# Fitting a helical minibinder to a polysaccharide lyase strand surface

A surface of β-strands poses an awkward chemical problem for a helical binder. Hydrophobic side chains lie beside polar ones and the backbone of the bordering loops, so the helices must cover the greasy patches without stranding hydrogen-bonding groups. Here that surface belongs to the polysaccharide lyase family 8 C-terminal domain-containing protein of Arthrobacter alpinus, and the minibinder has 64 residues. All structures and binding changes described here are computational predictions, not experimental observations.

Target sequence: MPHCSGKSCWHWKAPQILRNDAIGQGVEFGNKGAAALFWQAGTVGSISADRAACVMFNGNPGQGTLAVSEPTQGAESVSVTLAGTKYRRITSGSGATLTLDAQGNTVVTIRTAGLLGSTVEIGLHR

Starting binder: MSESDLEKLIEKILDLNRSVFRNGPSPESRRIAEEIRREIEEAEADEGVAEALKILLYSAFERA

The two are predicted to dock like this:
């Protein structure tokens, strides 16, 4: 249901700053996407990474797209946790595995060794 | 600004940040950042949206 606050009416959420500190920067966009830059392991909104990484996630409960790069080029892999998601299959992308954390959230571990900091795009499905 | 336009803008911002993170700042990356900043301002987004996008835009530059 759209509502106006005097200037414009939006049918989607305005971006919100999720974090802006030494751990990272991130914004939430729309009802289903977030972008995060991690300078170290941590949490930005609903996305956690176990090391420095550049992450973009977009999707709905049934299907999502996760893009990950490891820009320092020093890590063998990056693990990304998507809190509040229940994806169970990887439908596209290579070098990634899917597991669950203790709360049942999707955890994707992406092999980044040898990729020279390039982005890996992973398709996810419930 | 449409949701699709916003997502594309964010993707450009992330691509730039990955490049700056990997290669450090350069005259080209600074020029691209200024082009994106202008795009954010020309989108006529409200102040909160523009602030969020600019924070993300300059993230890797601030670390360099």

At the outset, the binder's helix 1 lays L6, I10 and L14 across a patch that includes target F29, A35, L37 and M56. Further along, binder R18 hydrogen-bonds to target T119, and binder F21 meets target W39, P71 and T72. Helix 3 covers target I17, N20 and Q25 and also reaches W39. Each trial mutates the parent sequence, meaning the best design so far, and is compared with it.

## Around the target's L37 and W39

Trial 1 changes R to L at position 18, F to M at position 21 and S to V at position 59, and predicted affinity goes down. No reliable placement of the binder emerges, so only the old contacts can guide us. Leucine cannot keep the hydrogen bond to target T119, valine cannot keep those to target Q25 and W39, and methionine removes the ring beside W39. Any of these losses could matter.

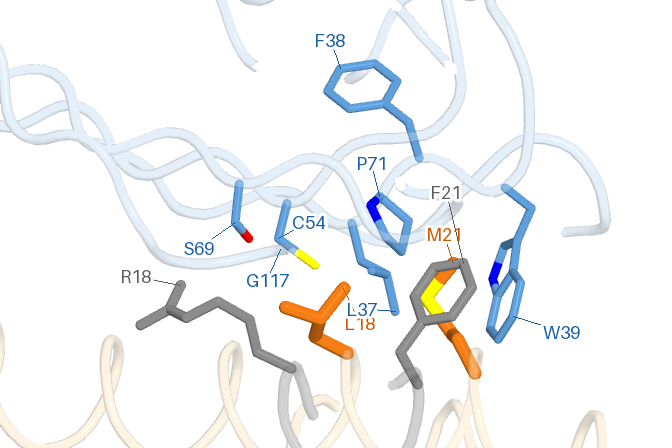
F to M at position 21 and R to L at position 18, with old side chains gray, new ones orange and target residues, including W39, C54 and P71, blue. Here and below, any dashes link polar atoms that lie close in one sampled model; only those that persist from model to model count as bonds in the text.

Trial 2 combines F to Y at position 21, V to I at position 49 and R to E at position 63, and the prediction places it below the parent sequence. Binder V49 originally rests on target W10, A14 and P15, while binder R63 lies against target W39 and hydrogen-bonds to the backbone of target A22. Glutamate cannot donate that bond, but the new arrangement is uncertain and no single mutation can be blamed.

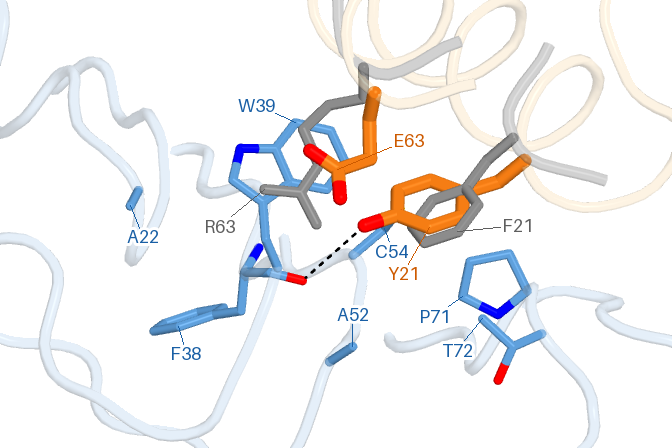
F to Y at position 21 and R to E at position 63, near target A22, W39 and P71.

Trial 3 is L to M at position 14, in helix 1: a better binder, by prediction. Leucine touches target A35, L37 and M56, whereas methionine keeps A35 and L37. Binder F21 gains target C54, while binder L56 loses its contact with target Q25 and binder S59 its hydrogen bond there. A flexible, unbranched side chain may let the helix settle more comfortably, though the contacts show no obvious net gain. M14 is carried forward.

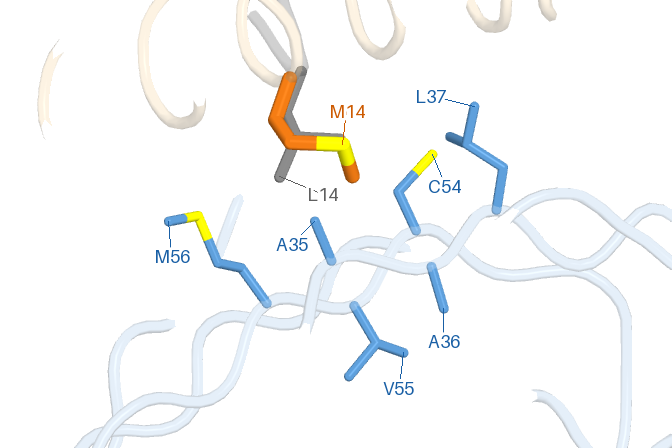
L to M at position 14, with target A35, L37 and M56.

Under trial 4's mutations, S to I at position 2 and R to F at position 63, modelled affinity falls. Binder S2, in the opening loop, only grazes target W12, and binder R63 leans on target W39. Phenylalanine can in principle pair with tryptophan, but the variant has no trustworthy bound arrangement, leaving the cause open.

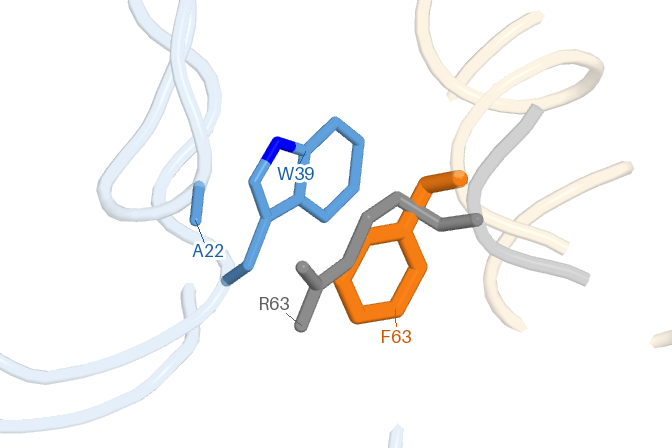
R to F at position 63, beside target A22 and W39.

Trial 5 makes I to V at position 10, F to Q at position 21 and L to M at position 56, and its computed binding ranks far below the parent sequence. The old residues all make nonpolar contacts: I10 with target F29, F21 with target W39, C54, P71 and T72, and L56 with target V27. The new complex is poorly defined, plausibly because several hydrophobic supports are disturbed at once.

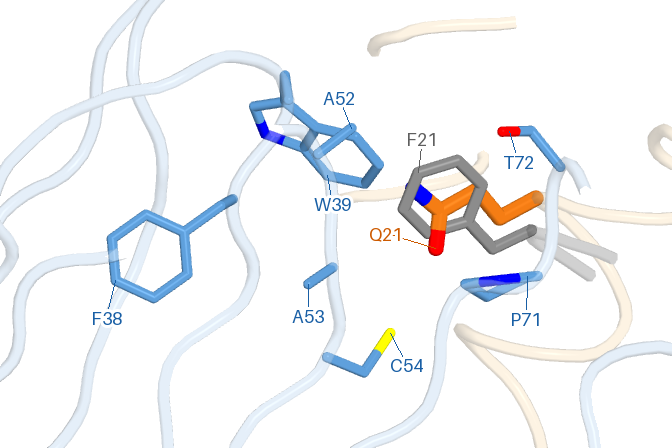
F to Q at position 21, among target W39, C54, P71 and T72.

## The strands under helix 3 and the ends of helix 1

Trial 6 is L to I at position 56: a weaker predicted binder. Leucine sits on target V27, and isoleucine touches target Q25 and G26 as well, while binder M1 picks up target W10. The added contacts do not explain the decline. Branching next to the backbone may simply suit this spot in helix 3 less well.

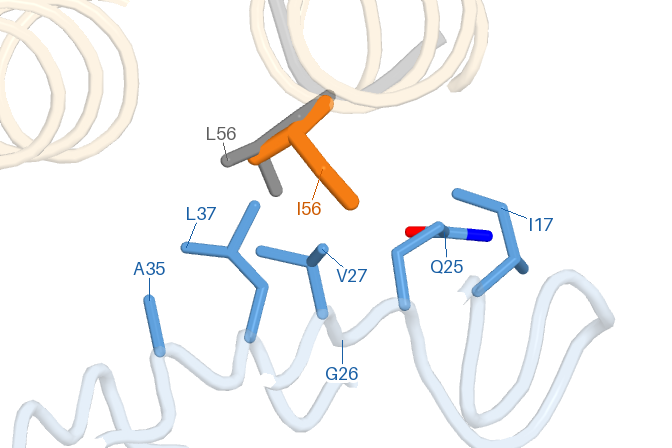
L to I at position 56, over target Q25, G26 and V27.

With A to M at position 52, in trial 7, expected affinity drops. Alanine touches target I17, and methionine extends to target P15 and Q16 too. Polar contacts appear elsewhere, including a salt bridge from binder E3 to target K32, but binder L6, E7 and I55 lose target P15, F29 and N20, respectively. The longer side chain seems to find room at the expense of other packing.

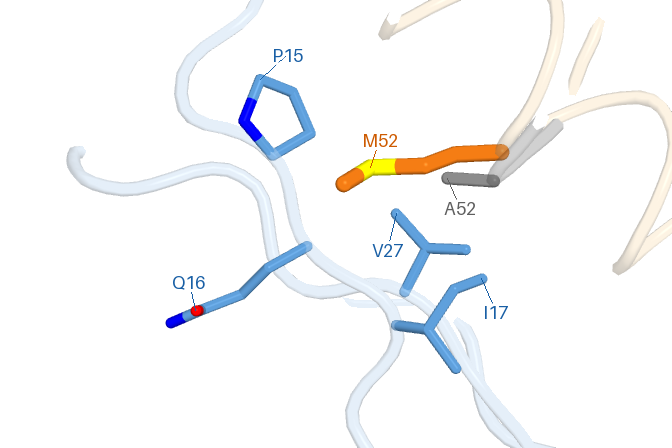
A to M at position 52, with target P15, Q16 and I17.

For trial 8, S to E at position 4, the prediction puts binding about level with the parent sequence. Neither residue makes a lasting target contact from this early position in helix 1, so the new charge probably faces solvent. Serine stays.

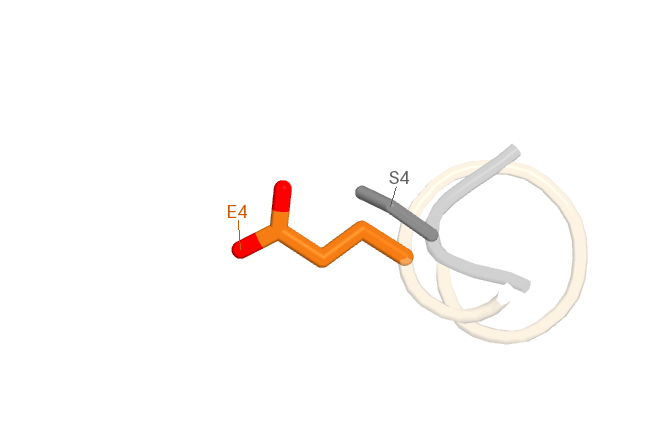
S to E at position 4, with no target residue near enough to be drawn.

Trial 9 pairs F to Y at position 21 with R to S at position 63: a worse binder in the model. Tyrosine keeps target W39, C54 and P71 and hydrogen-bonds to the backbone of target F38, but loses target T72. Serine keeps arginine's contact with W39 and adds a hydrogen bond to it. Such bonds must repay the cost of stripping water from polar groups, and these may not.

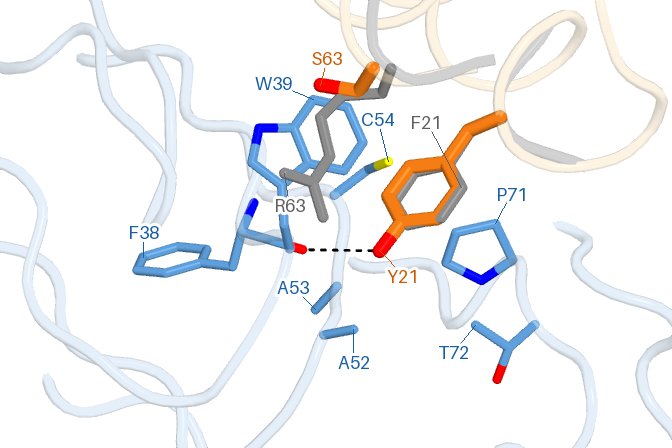
F to Y at position 21 and R to S at position 63, around target F38, W39 and P71.

When trial 10 couples F to Y at position 21 with S to L at position 59, predicted affinity falls sharply. Binder F21 normally sits beside target W39 and binder S59 against target Q25, but the variant cannot be placed with confidence. Leucine might crowd the polar Q25, although its effect cannot be separated from tyrosine's.

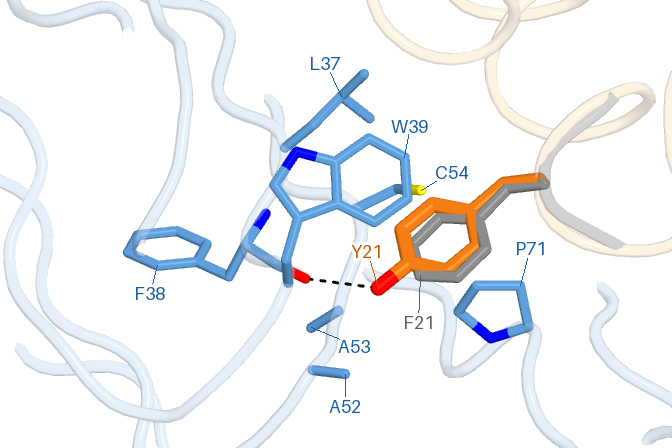
F to Y at position 21, with target F38, W39, C54 and P71.

Trial 11 changes A to S at position 52, and computed binding comes out above the parent sequence. Both residues touch target I17 and no new hydrogen bond to the target appears, so the contacts leave the gain unexplained. Taken with methionine's result, it suggests that a small side chain suits this position. S52 joins M14 in the parent sequence.

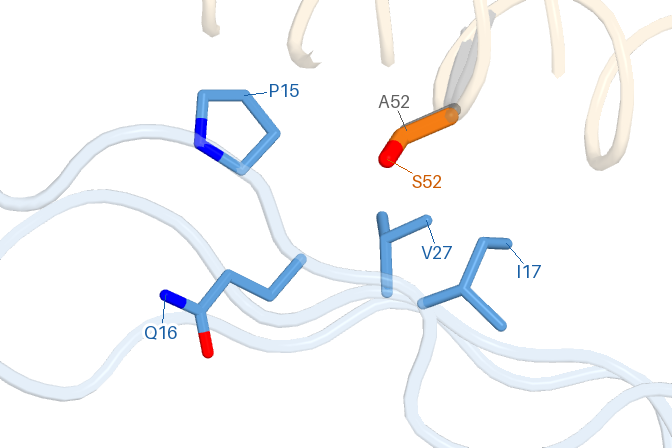
A to S at position 52, near target I17 and V27.

## The central strands and their bordering loops

Trial 12 is I to V at position 10 alone: a poorer predicted binder. Valine touches target F29 and M56 just as isoleucine does, while binder L6 gains F29 and binder R18 regains its hydrogen bond to target T119. With one carbon fewer, valine probably fills this hydrophobic space less completely.

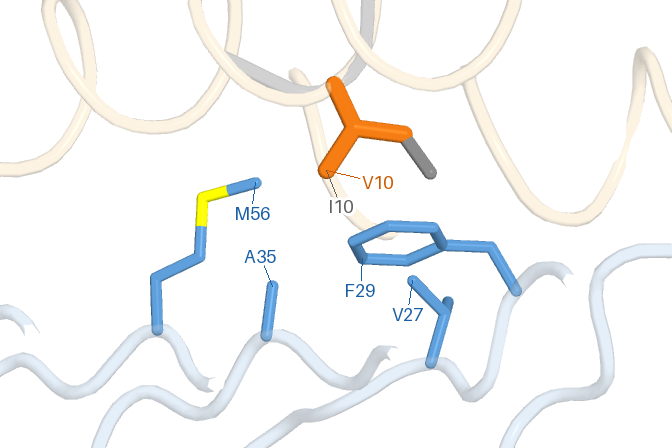
I to V at position 10, with target F29, A35 and M56.

Under R to F at position 18, in trial 13, modelled affinity drops steeply. Arginine lies along target C54, whereas the phenylalanine variant finds no dependable binding position. A rigid, uncharged ring is probably a poor substitute for a flexible chain whose polar tip can reach target T119.

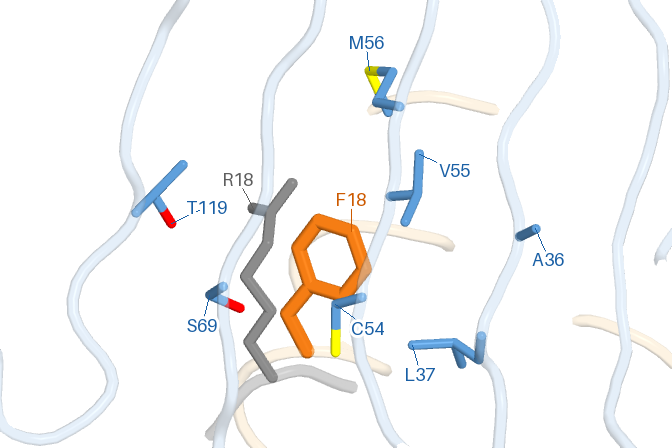
R to F at position 18, near target C54, S69 and T119.

Trial 14 brings E to D at position 3, R to K at position 18 and I to F at position 55, and the prediction places it far above the parent sequence. Binder position 3 leaves target W12 for a salt bridge with target K32. Lysine keeps target C54 and hydrogen-bonds to target T119 and the backbone of G117. Where isoleucine touches only target I17, phenylalanine also spreads over N20, Q25 and V27.

The whole binder shifts too. Its L6 trades target W12 and P15 for F29 and K32, its R22 gains target Q73, and its F21 loses target C54. Each mutation makes chemical sense, but the credit belongs to the set, and all three are kept.

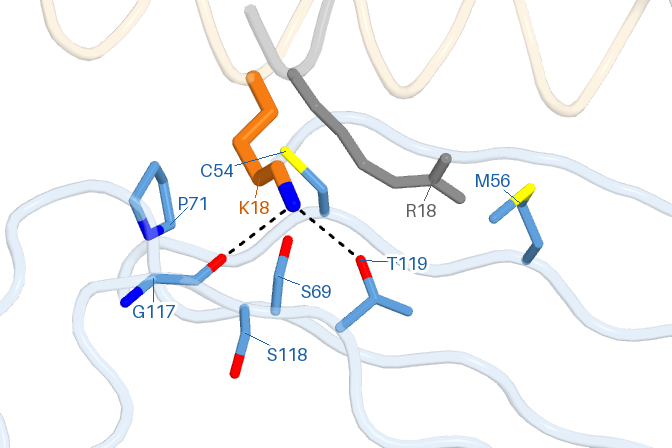
R to K at position 18, with target C54, G117 and T119.

Trial 15 is I to L at position 10 with A to M at position 60: weaker expected binding. Leucine adds target A35 to isoleucine's F29 and M56, and binder L56 gains target Q25. Methionine, however, only brushes target W39, on which alanine rests. Either the altered branching in helix 1 or the extra length in helix 3 could be responsible.

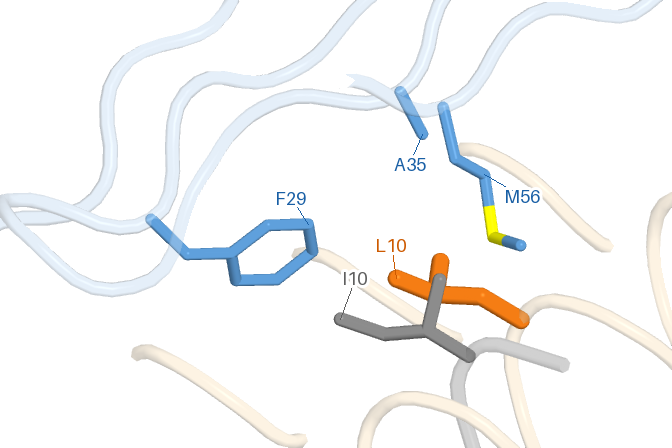
I to L at position 10, against target F29, A35 and M56.

## The helix 3 face and its neighbours

With F to V at position 55, in trial 16, predicted affinity goes down a long way. Valine keeps target I17 and N20 but no longer reaches Q25 or V27. Binder L6, M14 and S52 also lose target K32, M56 and F29, respectively. This single mutation suggests that the broad ring both covers the strands and helps seat the rest of the binder.

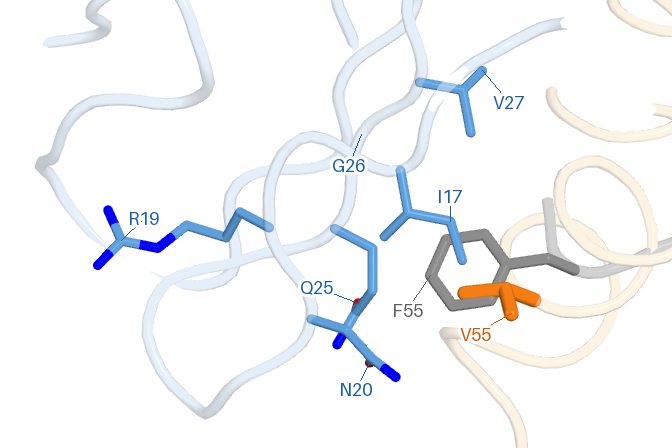
F to V at position 55, over target I17, N20, Q25 and V27.

Trial 17 makes N to A at position 17 and E to F at position 51, and modelled binding ranks above the parent sequence. Alanine, like asparagine, touches target L37, and neither residue at binder position 51 contacts the target consistently. Binder I10 gains target A35 and binder M14 gains target V55, while binder K18 loses its bond to target T119. Alanine favors helices and may be a better neighbour for the nonpolar L37, but its share is not isolated. Both mutations are carried forward.

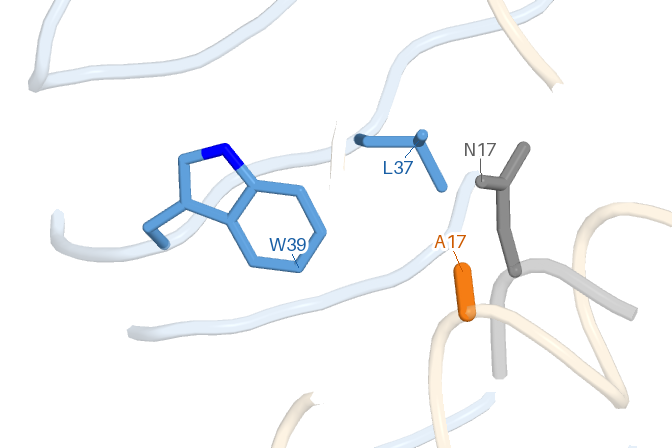
N to A at position 17, beside target L37 and W39.

Trial 18 is G to D at position 48 with A to M at position 60: a much worse binder, by prediction. Aspartate presses on target P15, which glycine only skims, and methionine retains alanine's contact with target W39. Helix 1 rearranges its contacts: among other changes, binder K18 recovers target T119 but loses C54, and the recent gains at target A35 and V55 disappear. A charge against nonpolar proline could be costly, as could bulk beside W39.

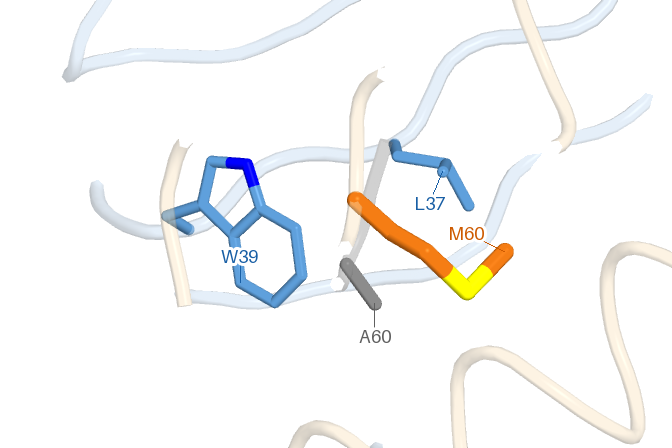
A to M at position 60, with target L37 and W39.

## The interface as a whole

The best design is the one from trial 17, predicted to bind far better than the start and with a confidently modelled interface. It carries the new residues D3, M14, A17, K18, F51, S52 and F55.

Final binder: MSDSDLEKLIEKIMDLAKSVFRNGPSPESRRIAEEIRREIEEAEADEGVAFSLKFLLYSAFERA

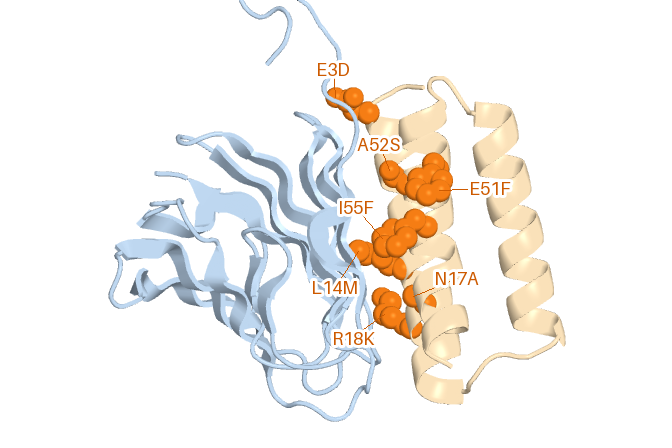
The final complex, with the target pale blue, the binder pale orange and side chains that differ from the start as orange spheres.

The predictions favor a closely fitted hydrophobic centre. On helix 1, that means isoleucine at position 10 over target F29, A35 and M56, flexible methionine at 14 across target A35, L37 and C54 through M56, and phenylalanine at 21 against target W39, P71 and T72. On helix 3, it means a broad aromatic ring at 55 spanning target I17, N20, Q25 and V27, with leucine at 56 and a small serine at 52 on target V27 and F29.

At the edges, the favored design is polar. Binder D3 pairs with target K32, and binder K18 ends up hydrogen-bonded to target S69 and the G117 backbone. It also keeps small residues at binder positions 17, 59 and 60, and arginine at 63 beside target W39.

The predictions argue most directly against phenylalanine at binder position 18, valine at 10 or 55, methionine at 52 and isoleucine at 56. Replacing binder F21 or R63, enlarging S59 or A60, and putting aspartate at 48 also look unfavorable, though these appear only in combinations. On this surface, the shape of a side chain is a better guide to predicted binding than the number of neighbours it touches.